# Nanobody loops against a WGR domain-containing protein

The WGR domain-containing protein of Bradyrhizobium valentinum mixes nonpolar residues with many charged ones. The chemical problem for a binder was to bury nonpolar surface without stranding charged or hydrogen-bonding groups away from water. All complexes described here were modeled, and every binding outcome was predicted from them, with nothing measured.

Target sequence: MRSADVQEGFYYEKANRRGWLRLAVKVRGDTVTYIDFTGIGECTGFGRWAQRRLTLAEARAEFPREVAKISEQIAIVSAKAEATNFRARHS

Starting nanobody (VHH): QVQLVESGGGLVQAGDSLRVSCAGSGFVFELAGMGWFRQAPGKEREFVASISPRGSANYADSVRGRFTISRDNAESMMYLQMNSLKPEDTAVYYCAAQNLDFSPRLYRGEVDYWGQGTQVTVSS

Here is the predicted structure of the unmutated complex.
């Protein structure tokens, strides 16, 4: 798919590799910020990586374990980023 | 597509309490900074309160101690509890979101998504 077709809040499955998911969080031009099972990432050419778009409900139904891992990463990313902002505010 | 839908506005008397709500969809709610802004007729839209993804709140001086912002990430909801309302609190209240915002405070120029607004009117 084209990068311009990437939508925030949707899960994307890697072309030709079942169950490798990325959650698209923010799109700025050709740059997509995403979360996968390893954490937060950013890339260009996201549309070439992705073959299929899934809603949260669809992703949870088909790939419950993979979605759970991404949910864990969302919590970790949020906690680290908030801790960083707290230090910046007090320095 | 992103939607922020406010509800709970209305007409109340000075000294009353009111709770407004915002439902968010179409983005990763738990990674967004959320906030409330308000706009009275003939005035610029002004900051009221913000809440970080993990619940750290910030308030405009004019509402500190009277208003409480909260969020429920599991339900993708944000709330503003408004106590001891005054006629000068009369405004359209807007839900606001900044995707991937972990700043201590949400700035108007950095808002990615706005709701349609809900009217709060406080009569004397």
């Amino acid at each position: 798919m084209r990068s311009a077709d990437v939508q925030e809040g949707f899960y994307y499955e890697k072309a030709n590799r079942r169950g490798w998911l990325r959650l698209a969080v923010k799109v700025r031009g050709d740059t997509v910020t995403y979360i996968d099972f390893t954490g937060i990432g950013e890339c260009t050419g996201f549309g070439r990586w992705a073959q299929r778009r899934l809603t949260l409900a669809e992703a949870r139904a088909e790939f419950p374990r993979e979605v759970a891992k991404i949910s864990e990463q969302i919590a970790i990313v949020s906690a680290k980023a908030e801790a960083t902002n707290f230090r910046a505010r007090h320095s | 597509q992103v939607q922020l839908v406010e509800s709970g506005g209305g007409l109340v008397q000075a000294g009353d309490s009111l709770r407004v709500s915002c439902a968010g969809s179409g983005f990763v709610f738990e990674l967004a900074g959320m906030g409330w802004f308000r706009q009275a007729p003939g005035k610029e839209r002004e900051f009221v309160a913000s809440i970080s993804p993990r619940g750290s709140a910030n308030y405009a001086d004019s509402v500190r101690g009277r208003f409480t912002i909260s969020r429920d990430n599991a339900e993708s909801m944000m709330y503003l509890q408004m106590n001891s309302l005054k006629p000068e609190d009369t405004a359209v209240y807007y839900c606001a979101a900044q995707n991937l915002d972990f700043s201590p405070r949400l700035y108007r120029g950095e808002v990615d998504y706005w709701g349609q607004g809900t009217q709060v009117t406080v009569s004397s």

Residues were numbered sequentially along each chain, without an antibody numbering scheme. A script chose the mutations, all in the nanobody, and each variant was built on and compared with the parent sequence, meaning the best design at that point. The starting nanobody had no reliably modeled position on the target.

## CDR2 and its neighboring loops

Variant 1, R54M/P104D, replaced an arginine in CDR2 and a proline in CDR3, neither with a known partner. Predicted affinity decreased. The placement stayed uncertain, so no contact explained the loss.

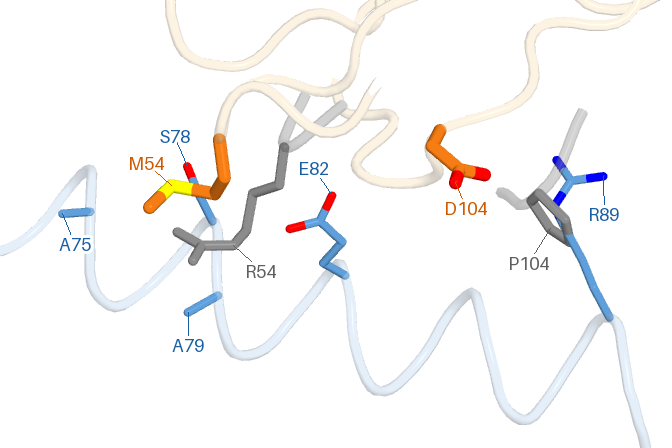
R54M/P104D with target Ser78, Glu82 and Arg89; in the close-ups, old side chains are gray, new ones orange and target residues blue. Throughout, dashed lines are the polar contacts of just the one model drawn; some don't hold up in repeat predictions, and the text doesn't count them.

In variant 2, G26D/R54K added an acid to CDR1 and kept the positive charge at position 54, again at sites without defined contacts. Computed binding went down. The model remained unsettled, and the two effects could not be separated.

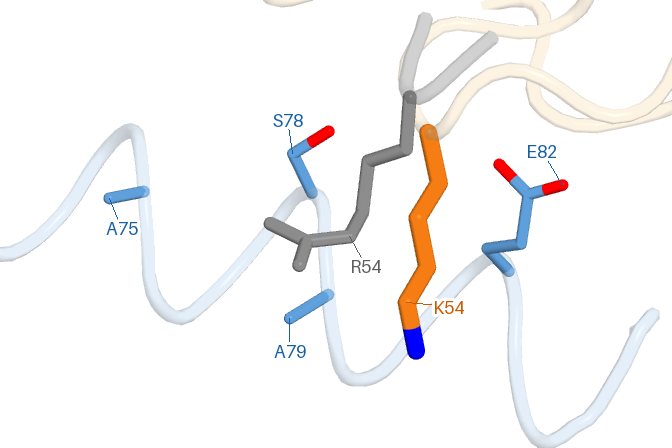
R54K with target Ala75, Ser78, Ala79 and Glu82.

L31V/R54G, variant 3, shortened a CDR1 leucine and removed the arginine side chain, both still unplaced. Predicted affinity was essentially unchanged, and the parent sequence was kept. Without a dependable complex, this said little about either residue's value.

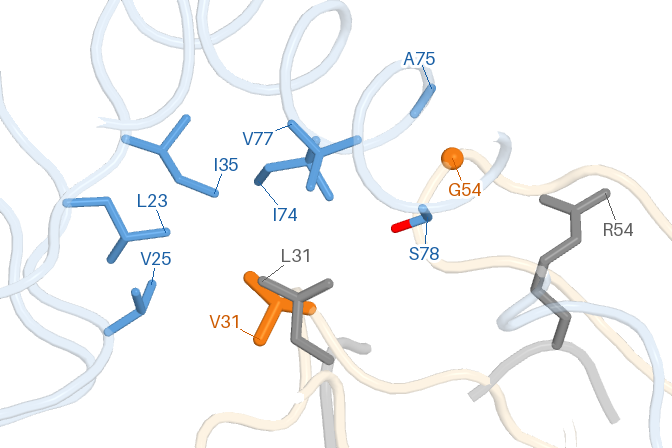
L31V/R54G with target Leu23, Val25, Ile74 and Ser78.

Variant 4, G55D/F102Y, put an acid in CDR2 and a hydroxyl on a CDR3 ring, where no partners had been established. It was predicted to bind more weakly. No credible arrangement emerged to show why.

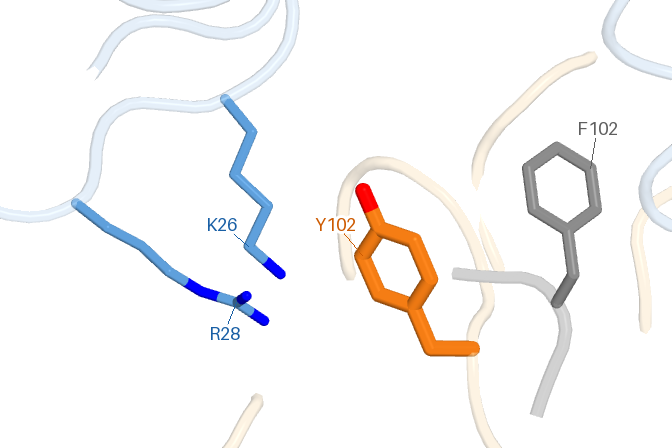
F102Y with target Lys26 and Arg28, the old binder laid onto the new pose.

Variant 5, F102Y/S103A, paired the same tyrosine with removal of a hydroxyl from the equally unplaced Ser103. Computed binding stayed about level, and neither mutation was retained. Binder Tyr102 now lay against Ala81 and Glu82 of the target helix, and Ala103 grazed target Asn85, although these contacts brought no net gain.

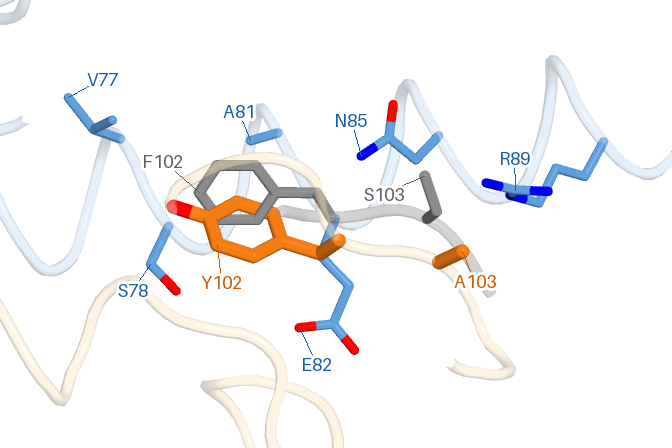
F102Y/S103A with target Ala81, Glu82 and Asn85.

G26K, variant 6, gave a positive side chain to a CDR1 glycine with no assigned contact. Predicted affinity fell, and the placement was again unresolved. Since both variants replacing Gly26 fared worse, the loop may have depended on glycine's backbone freedom.

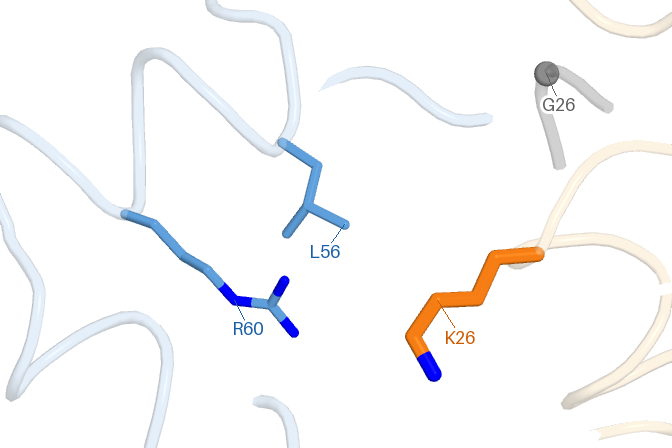
G26K with target Leu56 and Arg60, the old binder laid onto the new pose.

Variant 7 introduced S56D in CDR2, where the serine had no identified partner. Computed binding went down, with no trustworthy complex to supply a reason.

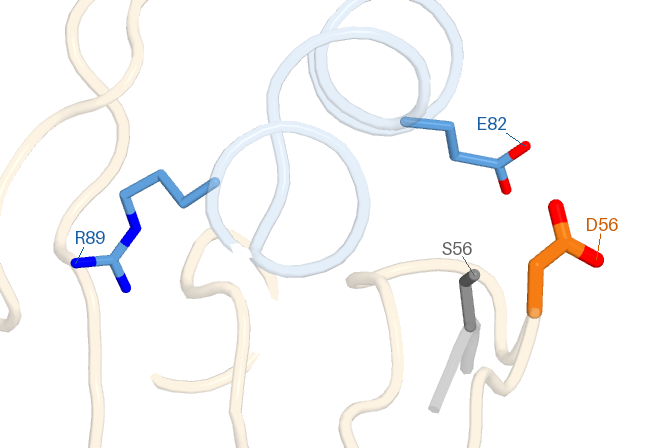
S56D with target Glu82 and Arg89.

Variant 8, N58D/D101N, added a negative charge to CDR2 and removed one from CDR3, at two positions lacking defined contacts. Predicted affinity increased greatly, and this became the parent sequence. The nanobody now adopted a well-defined position, with its Asn101 against target Arg87, while Asp58 made no lasting contact. Losing an acid beside an arginine would not ordinarily help, so an effect on loop shape seemed plausible, but neither mutation was tested alone.

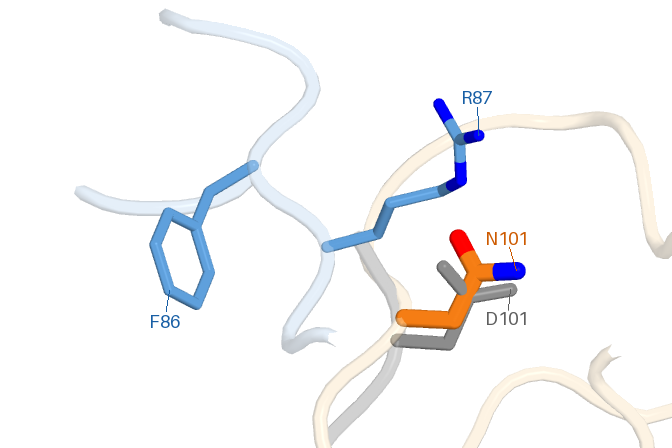
D101N with target Phe86 and Arg87.

R54K/F102I, variant 9, altered two residues facing the target helix. Binder Arg54 had rested against target Ser78, Ala79 and Glu82, hydrogen-bonding to the last through its backbone. Phe102 had covered target Ser78, Ala81, Glu82 and Phe86, with a main-chain hydrogen bond to Phe86. Computed binding dropped sharply, and the defined placement disappeared. Isoleucine probably could not replace the ring's broad face, though lysine's lack of a flat guanidinium group might also have mattered.

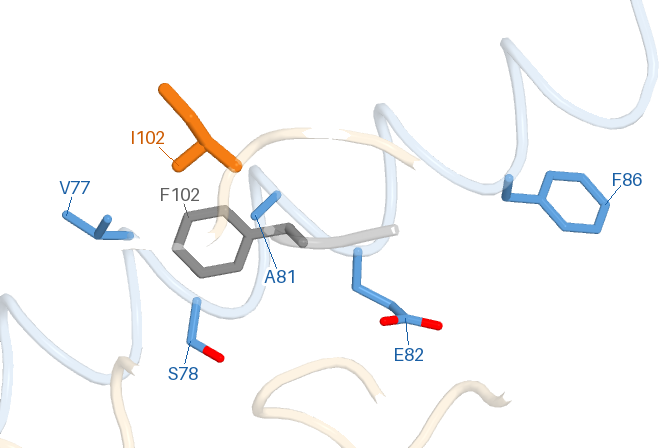
F102I with target Ser78, Ala81, Glu82 and Phe86.

## CDR3, CDR1 and the target strands

Variant 10 carried L100F/S103D. Binder Leu100 had nestled among target Val25, Lys26, Thr33 and Ala88, its backbone hydrogen-bonded to that of Ala88, and Ser103 had touched target Asn85. This variant was predicted to bind far more weakly, and it could no longer be placed reliably. The rigid ring may have fitted poorly, or the acid may have been costly to shield from water.

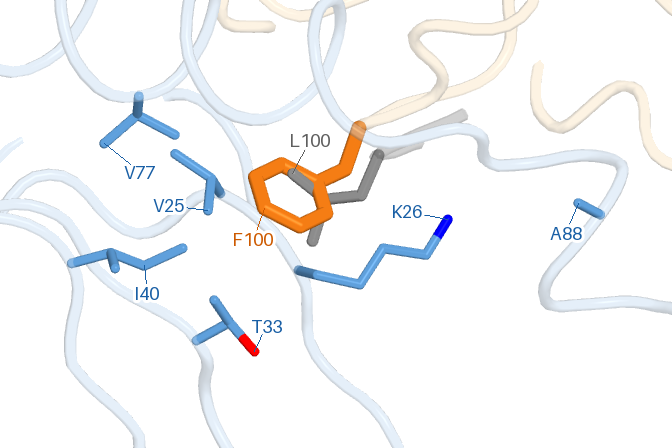
L100F with target Val25, Lys26, Thr33 and Ala88.

In variant 11, F27N/L100W enlarged the same leucine and replaced a CDR1 phenylalanine that had only brushed target Glu8 and Gly9. Predicted affinity decreased. Binder Asn27 found no stable partner, while Trp100 kept target Val25, Lys26 and Thr33 and reached Ile40 and Val77, but lost Ala88 and its hydrogen bond. Binder Leu31 also left target Ser78, and Asn99 lost its contacts with target Val25 and Lys26. The indole seemed to have gained nonpolar surface by displacing the loop, although F27N could have contributed.

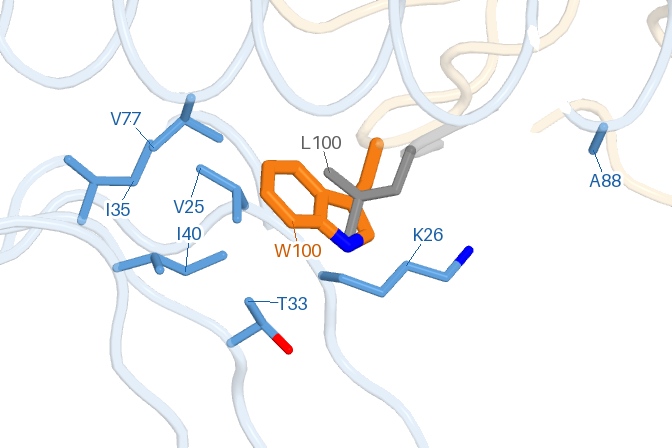
L100W with target Val25, Thr33, Ile40, Val77 and Ala88.

V28F, variant 12, enlarged a CDR1 valine that had sat against Leu23 and Val25 on a target strand. Computed binding went down steeply, and the model lost its definition. This single mutation suggested that the patch suited a compact nonpolar group and could not take a ring without rearranging.

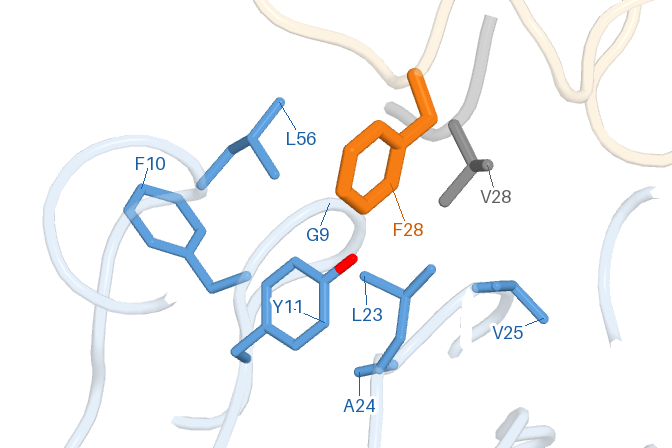
V28F with target Tyr11, Leu23, Ala24 and Val25.

Variant 13 was P53V/E110Y. Binder Pro53 had lightly touched target Ser78 and Glu82, while Glu110 had formed a salt bridge with target Arg87 and a backbone hydrogen bond to His90. A large decrease in predicted affinity followed, with no dependable complex. Loss of the ion pair and loss of proline's restraint on CDR2 were both possible causes.

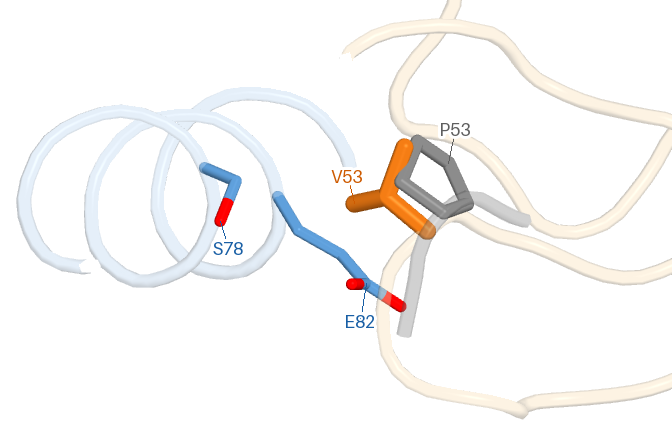
P53V with target Ser78 and Glu82.

L100I, variant 14, changed only the branching of the residue lodged between target Val25, Lys26, Thr33 and Ala88. Computed binding fell heavily, and the placement became uncertain. Because the isomers are similarly hydrophobic, shape was the likely cause: branching next to the backbone may have spoiled the fit or the hydrogen bond to target Ala88.

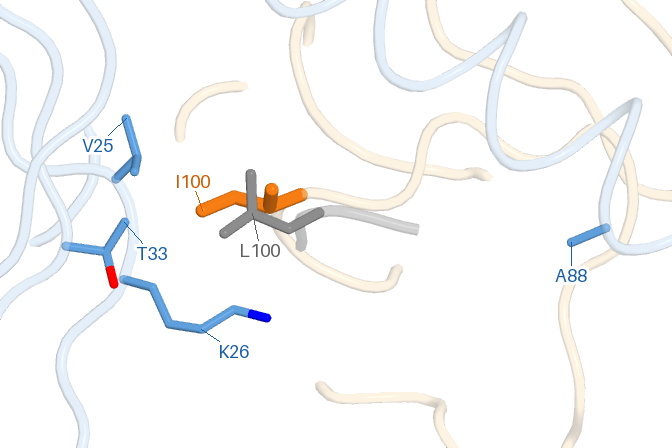
L100I with target Val25, Lys26, Thr33 and Ala88.

## Polar contacts of CDR3 and the flanking loops

Variant 15 made the mutation N99T. The binder's asparagine had hydrogen-bonded to target Glu8 and the backbone of Val25, and had leaned against Lys26. The variant was predicted to bind more tightly and became the parent sequence. Thr99 hydrogen-bonded to target Lys26 through both backbone and side chain, and binder Arg54 gained a salt bridge with target Glu82. The shorter, branched residue may have steadied the loop while still offering a polar partner.

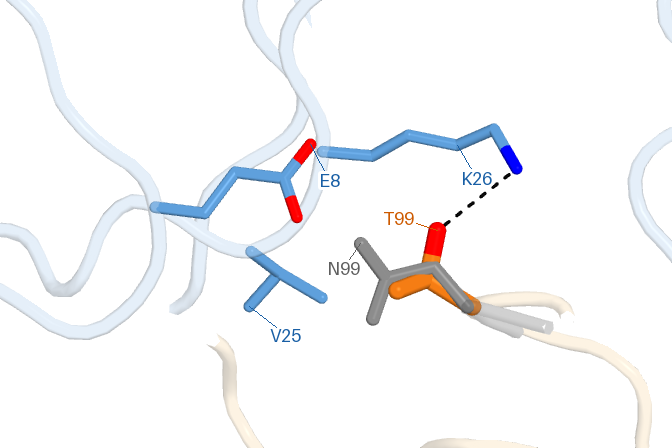
N99T with target Glu8, Val25 and Lys26.

Q98A/S103A, variant 16, trimmed two polar residues. Binder Gln98 had hydrogen-bonded to the backbone of target Ala88, and Ser103 had contacted target Asn85. Predicted affinity increased, and both mutations were carried forward. Ala98 had no persistent contact, whereas Ala103 met both target Asn85 and Arg87. The backbones of binder Arg105 and Gly109 gained hydrogen bonds to target Arg87 and His90, respectively. Meanwhile, binder Asn101 left target Arg87, and Glu110 lost its salt bridge to target Arg89 and its bond to His90. Smaller side chains perhaps let CDR3 settle differently against the target loop, though neither mutation could be credited separately.

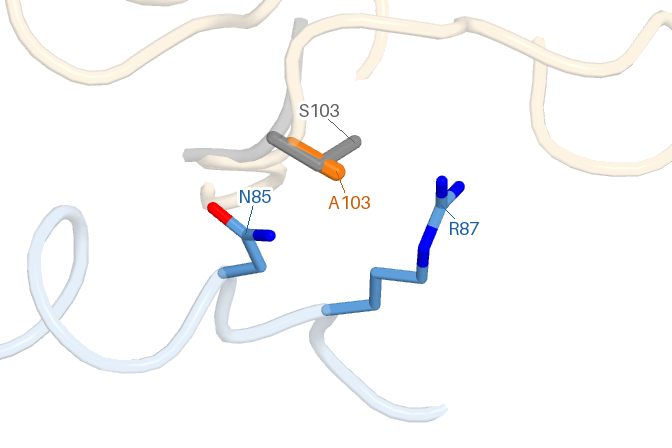
S103A with target Asn85 and Arg87.

Variant 17, V28Y/S52N, changed the valine beside target Leu23 and Val25 and a CDR2 serine that had hydrogen-bonded to target Glu82. Predicted affinity decreased greatly. Binder Tyr28 kept target Leu23 but exchanged Val25 for Leu56 and Ile74, and Asn52 held no steady contact. Binder Arg54 came away from target Ser78 and Ala79, and Ala103 from target Asn85. As with V28F, a ring appeared too bulky, although the lost serine bond may have added to the cost.

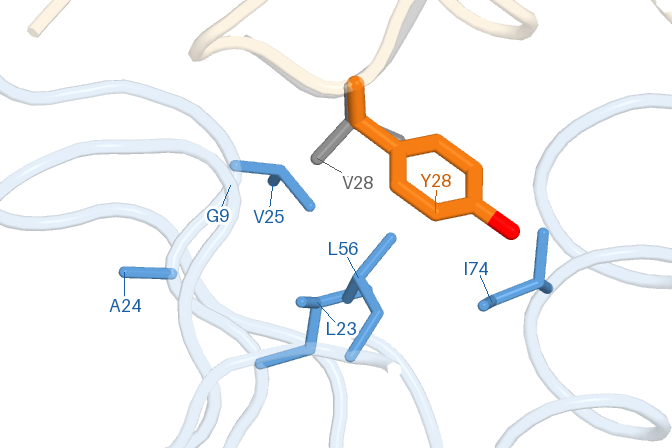
V28Y with target Leu23, Val25, Leu56 and Ile74.

Variant 18, L100Q/R105S, put a polar amide in place of the leucine beside target Val25 and Ala88, and shortened the arginine whose backbone had bonded to target Arg87. Computed binding went far down, leaving no reliable placement. Glutamine probably matched neither the shape nor the nonpolar character of leucine, but the effect of R105S could not be separated.

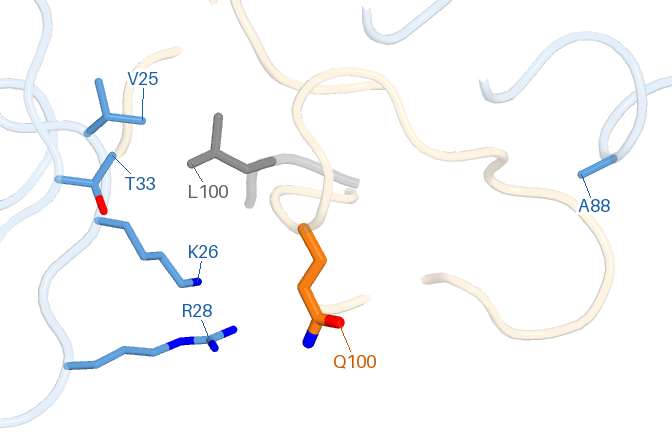
L100Q with target Val25, Lys26, Thr33 and Ala88.

## The assembled interface

The best design was variant 16, carrying N58D/Q98A/N99T/D101N/S103A. It had a confidently modeled interface and was predicted to bind far more tightly than the starting nanobody.

Final sequence: QVQLVESGGGLVQAGDSLRVSCAGSGFVFELAGMGWFRQAPGKEREFVASISPRGSADYADSVRGRFTISRDNAESMMYLQMNSLKPEDTAVYYCAAATLNFAPRLYRGEVDYWGQGTQVTVSS

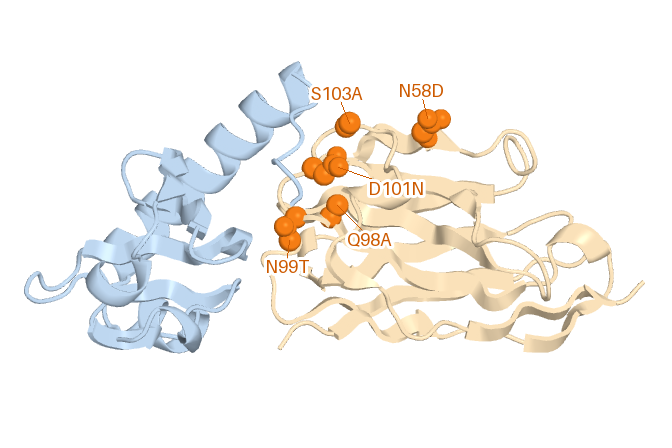
The final complex, with the target pale blue, the binder pale orange and side chains that differ from the start as orange spheres.

## What the target asked of a binder

Along the target strands, the predictions favored precisely sized aliphatic residues: binder Leu100 among target Val25, Lys26, Thr33 and Ala88, and Val28 against target Leu23 and Val25. Binder Leu31 bridged target Val25 to Ile74 and Ser78. Along the helix, the favored design kept the ring of binder Phe102 and used Ser52 and Arg54 to engage target Glu82, although these were never changed singly.

Polar partners completed the modeled interface. Binder Thr99, preferred to asparagine, hydrogen-bonded to target Lys26, which also formed a salt bridge with binder Asp112. Binder Glu110 paired with target Arg87, Tyr107 lay against that arginine, and Tyr113 bonded to target Glu8. The backbones of binder residues 100, 102, 105 and 109 held the target loop from Phe86 to His90. Asp58 with Asn101, and Ala98 with Ala103, were favored as pairs.

The predictions argued against aromatic rings at binder position 28, every tested substitute for Leu100, and charged replacements for Gly26. Overall, they favored compact side chains that preserved backbone hydrogen bonds over larger ones that reached additional surface.